# Editing a minibinder against a 2'-5' RNA ligase family protein

The target, a 2'-5' RNA ligase family protein from Actinomycetes: MTVSVEMFFDPAGDAAVRGLWDRLEAAGLRSLATTTHHEHHPHVTLTVAERITVNDAARRVLAGLLGTELDLPVLGAFPGERSVLFLGATRTPALAAAQRDLYTALGDAIAGAWELYLPEHWVPHCTLAMALDTGELQRAFGALHPHPARTLRVARINLVDVGTGALTPVV

The starting binder, 70 residues long: SRNLSPRARQGLDLVREAVESGEIDFPELAVEFAEVMNYGAAKELLDAIAAGEVSDQEADLITRLLARMY

The predicted pose of the binder on its target:
């Protein structure tokens, strides 16, 4: 089983990310919207694991993130010949502490966390496109750069069943 | 083919069986795929796509399945 805890934006932030998805599509590239058959919403993932049971301590940590703003100034890609293109969020001390405090609050209630989302490895990001080859990645940067830095407000935080897509509000 | 980890092999087999059947029940496949995936397996499958070791249809399906994890 795979579950995640994800931060979602207010309508303005959601629309801003979808605008970037549209710019990729206009450039002839598949954005996350097309790849997911329009079932996916813009988000920033706090953790992905085999099991997560959200307790009151974890809810308290997550509640502290509601209404906060994420600054996403980085257009980047994770390494590999098939790259994940993303907007990278500034990992402020407060954001980093909240993400680490989530793991502490969960304790044994989280199991099998993905290495990418461990506090020491975490690059907070909002995915724009999946599995781009080198030529596609070059075109994607051409289509999106320069774009203004985005400050997006966290409006909802959900536990996500990655298999079914079911969203459960955790705050 | 490559020496895939057990989880990567299981994930790839699920996708191949779905494509070979000629009828893809994506909701059911997504649940089964999410049950076997971890980060290492996800990376192995992206590498297999890059190496041309899967069909275009398999690559598209794997990419759709993995998108929910990134």
């Amino acid at each position: 089983m795979t579950v995640s805890v994800e931060m979602f934006f207010d309508p303005a932030g959601d629309a801003a990310v979808r605008g970037l998805w549209d710019r990729l599509e206009a450039a002839g590239l598949r954005s996350l919207a097309t790849t997911t058959h329009h079932e996916h919403h813009p988000h920033v993932t706090l953790t992905v694991a085999e099991r997560i049971t959200v307790n009151d301590a974890a809810r308290r940590v997550l509640a502290g993130l509601l209404g906060t703003e994420l600054d996403l100034p980085v257009l980047g890609a994770f390494p590999g010949e098939r790259s994940v293109l993303f907007l990278g969020a500034t990992r402020t001390p407060a954001l980093a502490a909240a993400q680490r405090d989530l793991y502490t609050a969960l304790g044994d209630a989280i199991a099998g966390a993905w290495e990418l989302y461990l506090p020491e490895h975490w690059v907070p990001h909002c995915t724009l496109a999946m599995a781009l080859d080198t030529g596609e990645l070059q075109r994607a940067f051409g289509a999106l750069h320069p774009h203004p830095a985005r400050t997006l407000r966290v409006a909802r935080i959900n536990l996500v069943d990655v298999g079914t897509g079911a969203l459960t509000p955790v705050v | 083919s490559r020496n895939l980890s057990p989880r990567a092999r299981q994930g790839l087999d699920l996708v191949r069986e779905a494509v070979e059947s000629g009828e893809i029940d994506f909701p059911e496949l997504a649940v089964e795929f999410a049950e076997v995936m971890n980060y290492g397996a996800a990376k192995e499958l992206l590498d297999a796509i890059a190496a041309g070791e899967v069909s275009d249809q398999e690559a598209d399906l794997i990419t759709r399945l993995l998108a929910r994890m990134y």

The site was a mix of strands, loops and helices. The binder's fourth helix lay against target M130, H40 and V162, with its last residue reaching H125 and T127. Its third helix met the target's W114 to L116 stretch and R82 loop, while its second sat by target T2.

None of these binders was made or tested, so every structure and outcome here is a prediction. Each trial edited the working design, meaning the best one up to that point.

## Trial 1: E35->H

Were the binder to take on E35->H, the predicted result would be a loss of binding. Glutamate and histidine both only grazed target M1 from helix 2, so the contacts did not explain the drop.

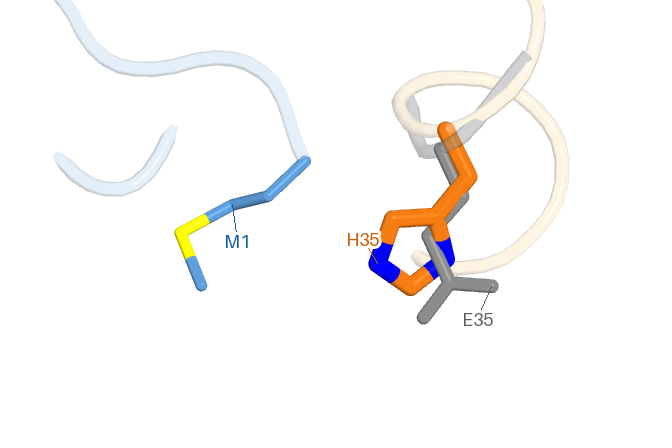
Binder edit E35->H beside target M1, with the old side chain in gray, the new one in orange and the target in blue. In every panel, a dashed line is a polar contact in that particular model; some don't hold up in repeat predictions, and the text doesn't count them.

## Trial 2: Y39->F + L66->V

Y39->F + L66->V likely made a poorer binder than the working design. On helix 3, tyrosine had rested against target W114, E115 and L116, while phenylalanine, lacking the hydroxyl, kept only L116. On helix 4, valine leaned on target M130 more than leucine had, but binder T63 lost that contact. Either edit could have caused the decline.

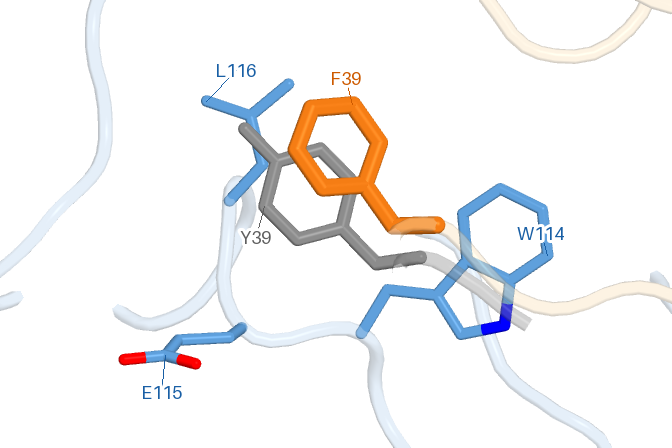
Y39->F beside target W114, E115 and L116.

## Trial 3: R7->L + R68->I

The R7->L + R68->I variant was predicted to bind far more weakly than the working design, and could not be placed reliably on the target. Binder R7, on helix 1, had formed a salt bridge with target E50. Binder R68, on helix 4, had paired with target E39 and hydrogen-bonded to the V162 backbone. Hydrocarbon side chains can do none of this, though the two losses were not separated.

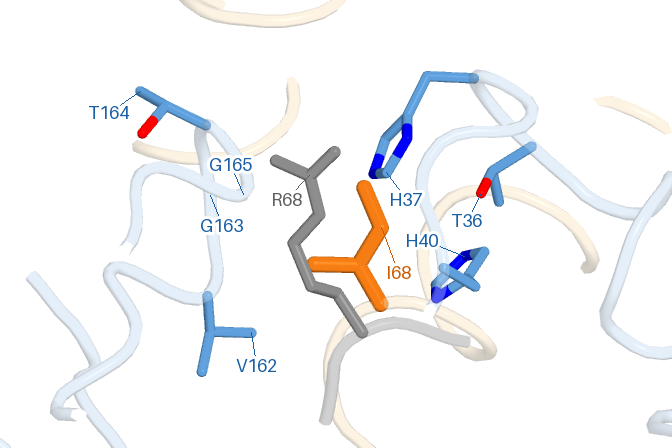
R68->I among target H37, H40 and V162 to G165.

## Trial 4: Y39->N

With Y39->N, the computed result was an improvement in binding. Asparagine stayed against target W114 and replaced tyrosine's packing on target E115 and L116 with hydrogen bonds to their backbone. A short amide apparently suited this exposed main chain better than a ring, even though binder R64 lost its hydrogen bond to target H37. The edit was carried forward.

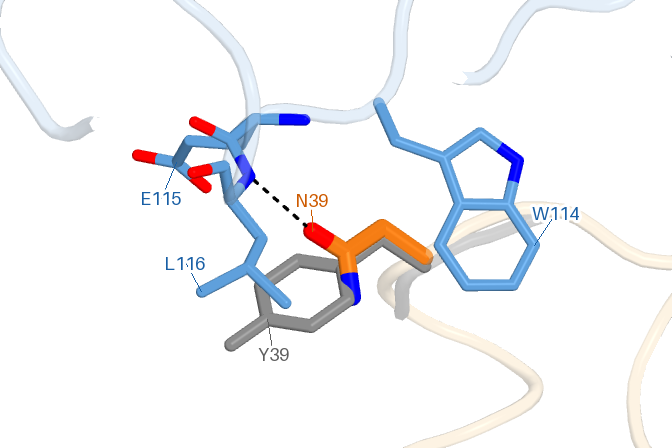
Y39->N beside target W114, E115 and L116.

## Trial 5: A67->V + R68->K

A67->V + R68->K likely gave a far poorer binder than the working design. Alanine had touched target M130 from helix 4, and valine also reached L32 and T35. Lysine still hydrogen-bonded to the target's V162 loop but lost arginine's contact with target H40. Crowding by valine, loss of the flat guanidinium group, or both may have been responsible.

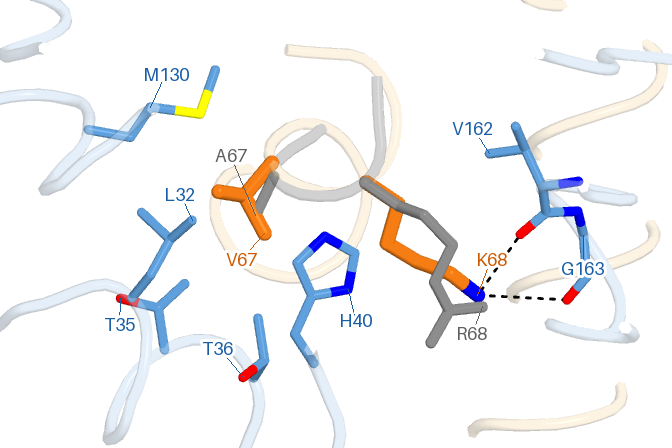
A67->V + R68->K with target L32, T35, H40, M130 and V162.

## Trial 6: L66->K

The L66->K variant was modelled as a far weaker binder than the working design, and no dependable bound arrangement emerged. Leucine had only brushed target M130, so its main job may have been packing within the binder, where a charge would be costly.

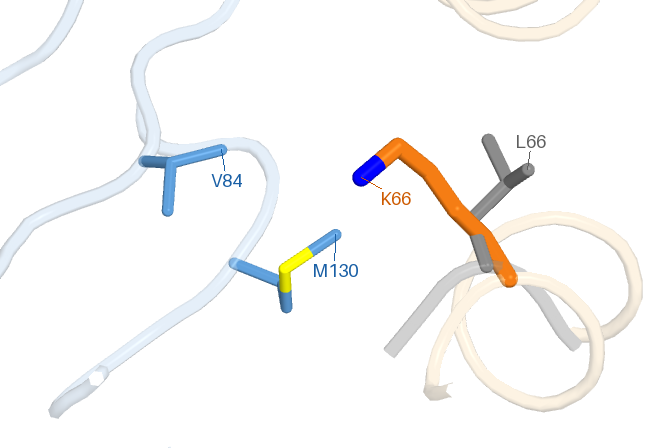
L66->K laid onto the earlier design's pose, near target V84 and M130.

## Trial 7: D60->W

Were the binder to adopt D60->W, a large loss of binding would be expected. Aspartate on helix 4 had formed a salt bridge with target R30. Tryptophan lay against target R30 and T35, but that packing seemingly could not replace the pairing of charges.

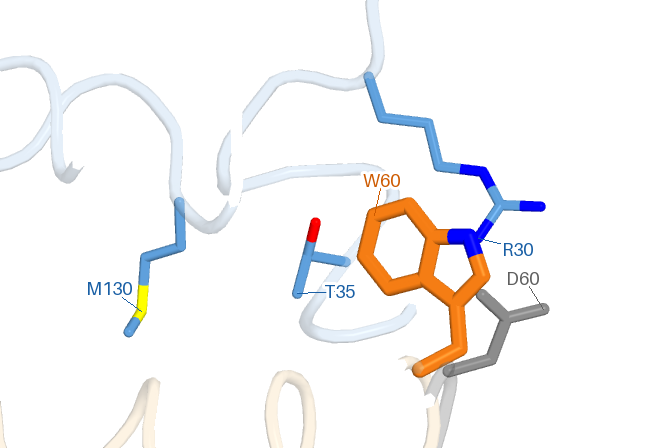
D60->W with target R30, T35 and M130.

## Trial 8: L46->F + M69->F

L46->F + M69->F likely made a better binder than the working design. On helix 3, leucine had hardly reached target R82 and A131, whereas phenylalanine settled against V84, M130 and A131. At the end of helix 4, binder F69 kept methionine's contacts with target W114, V162 and Y117 and added T2. Either ring might have filled its largely nonpolar surroundings better, and both edits were carried forward.

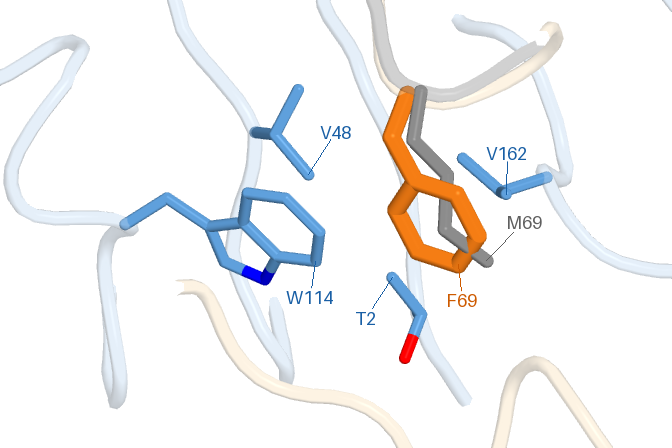
M69->F among target T2, V48, W114 and V162.

## Trial 9: N38->R + L66->N

The N38->R + L66->N variant was predicted to be far weaker than the working design. Binder loop residue 38 went from skimming target W114 to forming a salt bridge with target E50, but binder R7 lost its own bridge to that glutamate. Binder position 66 turned polar while staying at the fringe of target M130. This trial alone could not divide the blame.

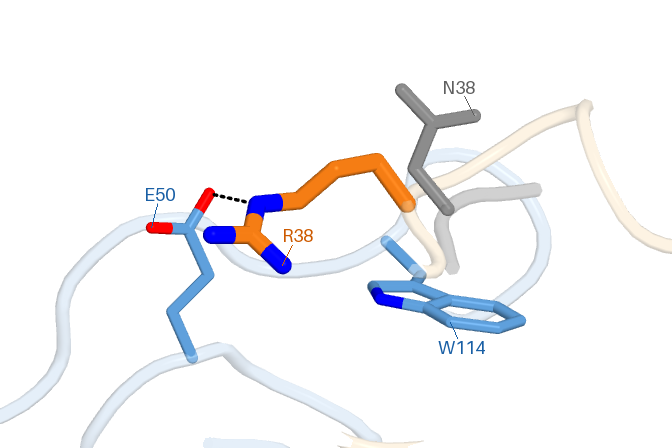
N38->R with target E50 and W114.

## Trial 10: E35->F + Y70->M

With E35->F + Y70->M, the computed result was a large loss of binding, and the binder's placement became uncertain. In the working design, binder E35 hydrogen-bonded to the backbone of target M1. Binder Y70 nestled among target V84, W114, L116 and M130, its backbone bonding to H125 and T127. Losing that aromatic anchor was a plausible cause, though neither edit was tried alone.

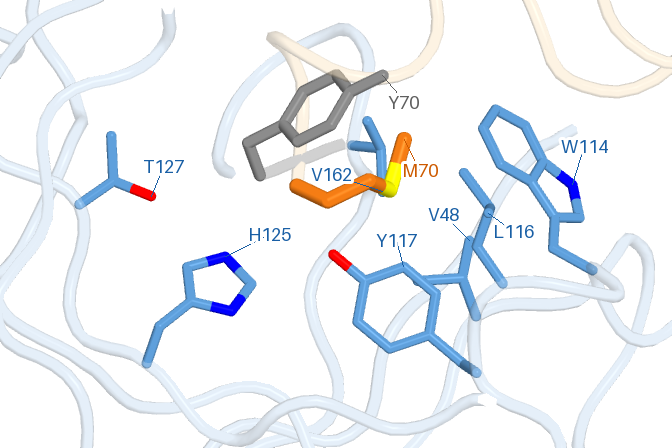
Y70->M with target W114, L116, Y117, H125 and T127.

## Trial 11: A67->Y

A67->Y likely produced a far poorer binder than the working design. Where alanine had met only target M130, tyrosine also reached S83, V84 and the R82 backbone. The binder shifted, however, and lost contacts with target G163, V162 and L116. The ring was probably too large for the original fit.

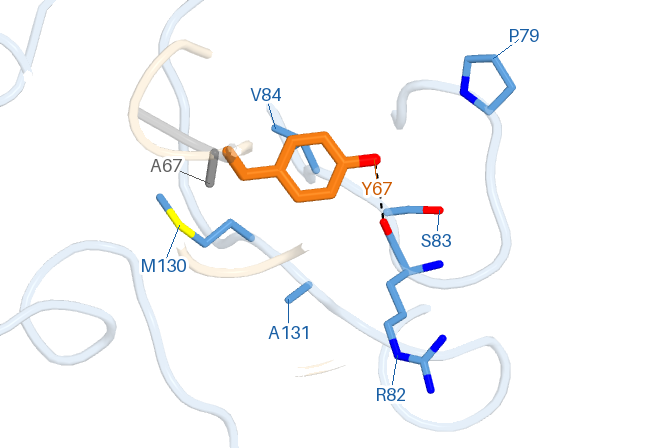
A67->Y with the old binder laid onto the new pose, near target R82, S83, V84 and M130.

## Trial 12: A59->R + T63->V

The A59->R + T63->V variant was about level with the working design in predicted binding. On helix 4, valine covered target M130 and A131 as the similarly shaped threonine had. Arginine brought a like charge near target R82, where alanine had made no lasting contact. Any effects were presumably small or offsetting, and neither edit was kept.

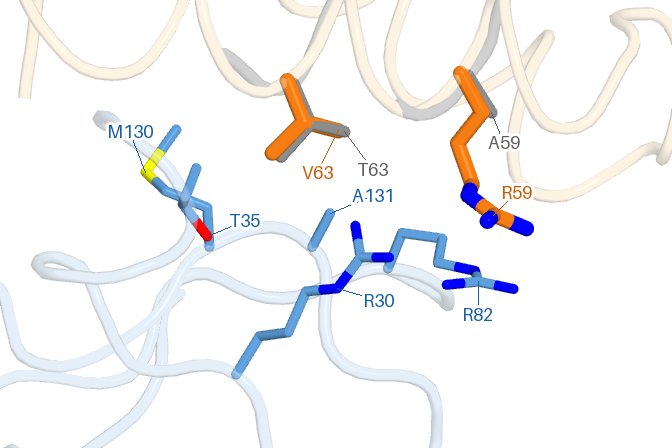
A59->R + T63->V with target R30, R82, M130 and A131.

## Trial 13: L66->N

Were the binder to take on L66->N alone, the predicted result would be a large loss of binding. Both side chains scarcely met target M130, yet binder M37 and Y70 lost their packing against target W114. As with lysine, a polar residue here may have unsettled the binder's core. This edit could by itself account for trial 9.

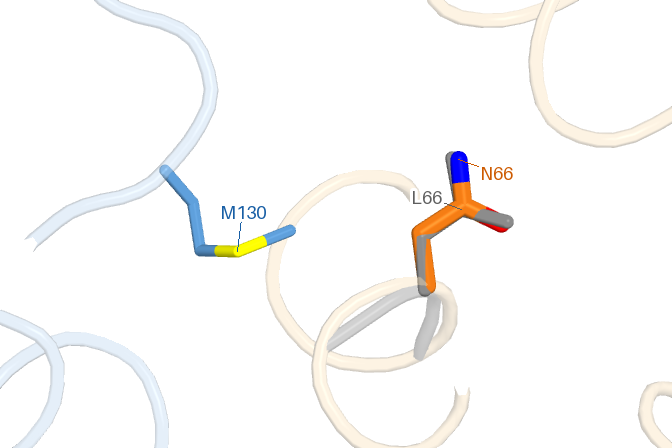
L66->N beside target M130.

## Trial 14: A67->T

A67->T likely made a far poorer binder than the working design, with no trustworthy position on the target. Alanine had fitted against target M130. Threonine is larger, more polar and less comfortable in a helix. Together with the valine and tyrosine variants, it suggested there was little room here beyond a methyl group.

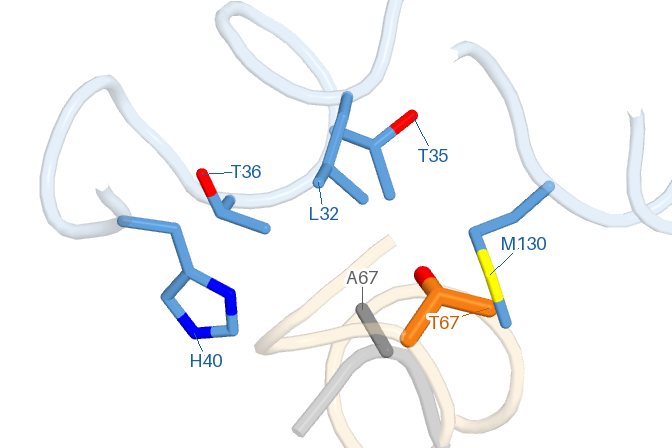
A67->T laid onto the earlier design's pose, near target L32, T35, H40 and M130.

## Trial 15: A34->L

The A34->L variant was computed to bind far more weakly than the working design. On helix 2, leucine preserved alanine's backbone hydrogen bond to target T2 and its packing against V162, and added G163. Binder Y70, meanwhile, lost touch with target W114. The extra bulk may have disturbed the seating of the binder's tail, though the contacts hardly explained so large a drop.

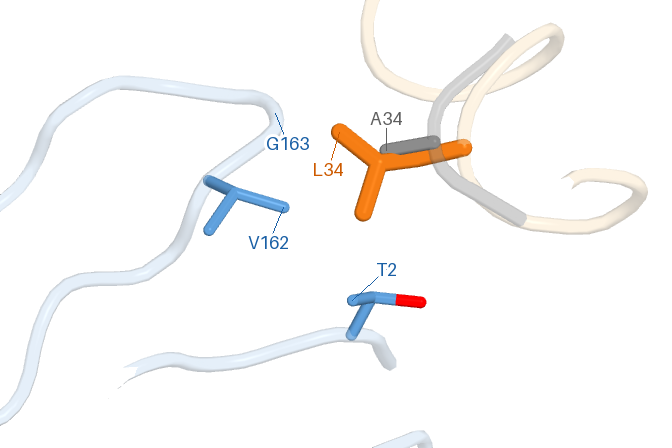
A34->L with target T2, V162 and G163.

## Trial 16: F46->L

Were the binder to revert through F46->L, little change in binding would be expected. Leucine held on to target A131 but gave up V84 and M130. Because this variant still carried F69, it pointed to M69->F as the main source of the gain in trial 8. The working design retained F46.

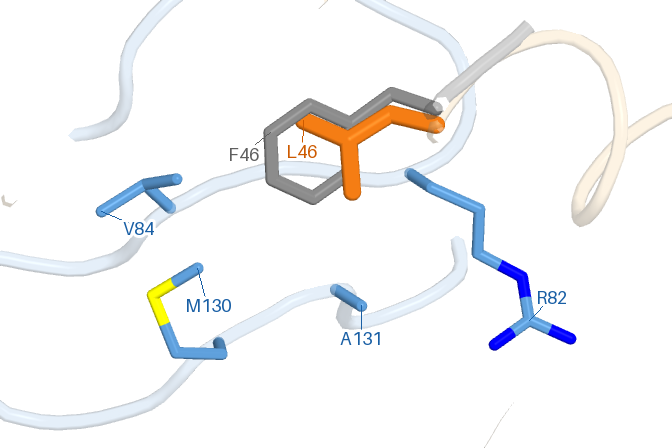
F46->L with target R82, V84, M130 and A131.

## Trial 17: N38->D

N38->D left predicted binding on par with the working design. Both residues only skimmed target W114 from the binder's loop, so the new charge apparently had little to act on. The edit was not kept.

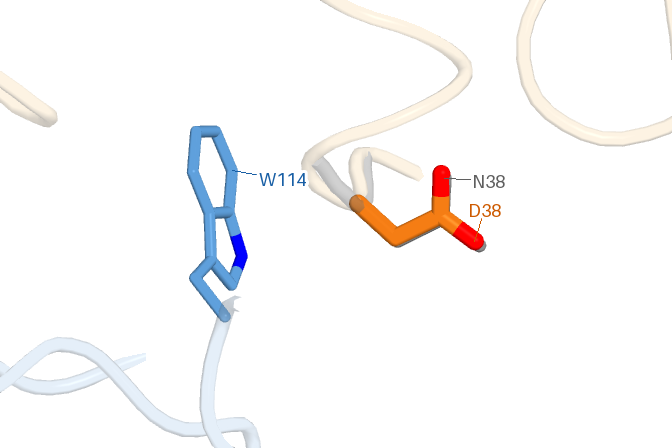
N38->D beside target W114.

## What this target wants from a binder

The best design overall came from trial 8 and carried Y39->N + L46->F + M69->F. It was predicted to bind far better than the start, with a confidently modelled interface.

Its sequence: SRNLSPRARQGLDLVREAVESGEIDFPELAVEFAEVMNNGAAKELFDAIAAGEVSDQEADLITRLLARFY

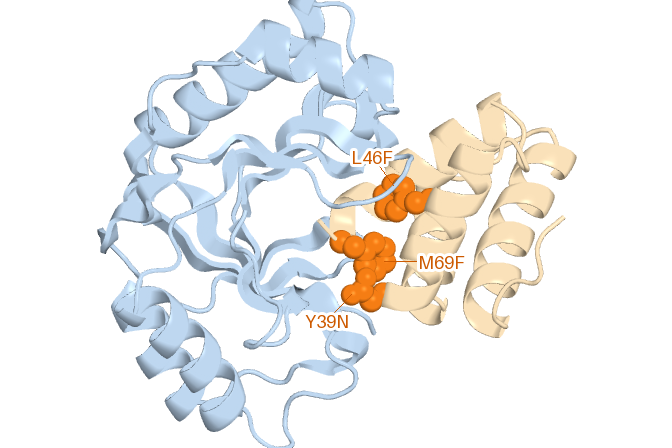
The final complex, with the target in pale blue, the binder in pale orange and the side chains changed from the start as orange spheres.

The predictions favored a short amide at binder position 39, bonding to the backbone of target E115 and L116, and phenylalanine at 69, against target T2, W114 and V162. They also favored keeping an acid at 60 opposite target R30, alanines at 34 and 67, and leucine at 66. Binder R7, R68 and Y70 looked worth preserving for their salt bridges and aromatic packing, although each was changed only alongside another edit.

There was some freedom at binder positions 46, which accepted leucine or phenylalanine, and 38, which accepted asparagine or aspartate. The changes to avoid were added bulk at 34 or 67, a polar or charged residue at 66, histidine at 35, and trading the salt bridge at 60 for a large ring. Several of these touched more of the target and were still predicted to bind much less well.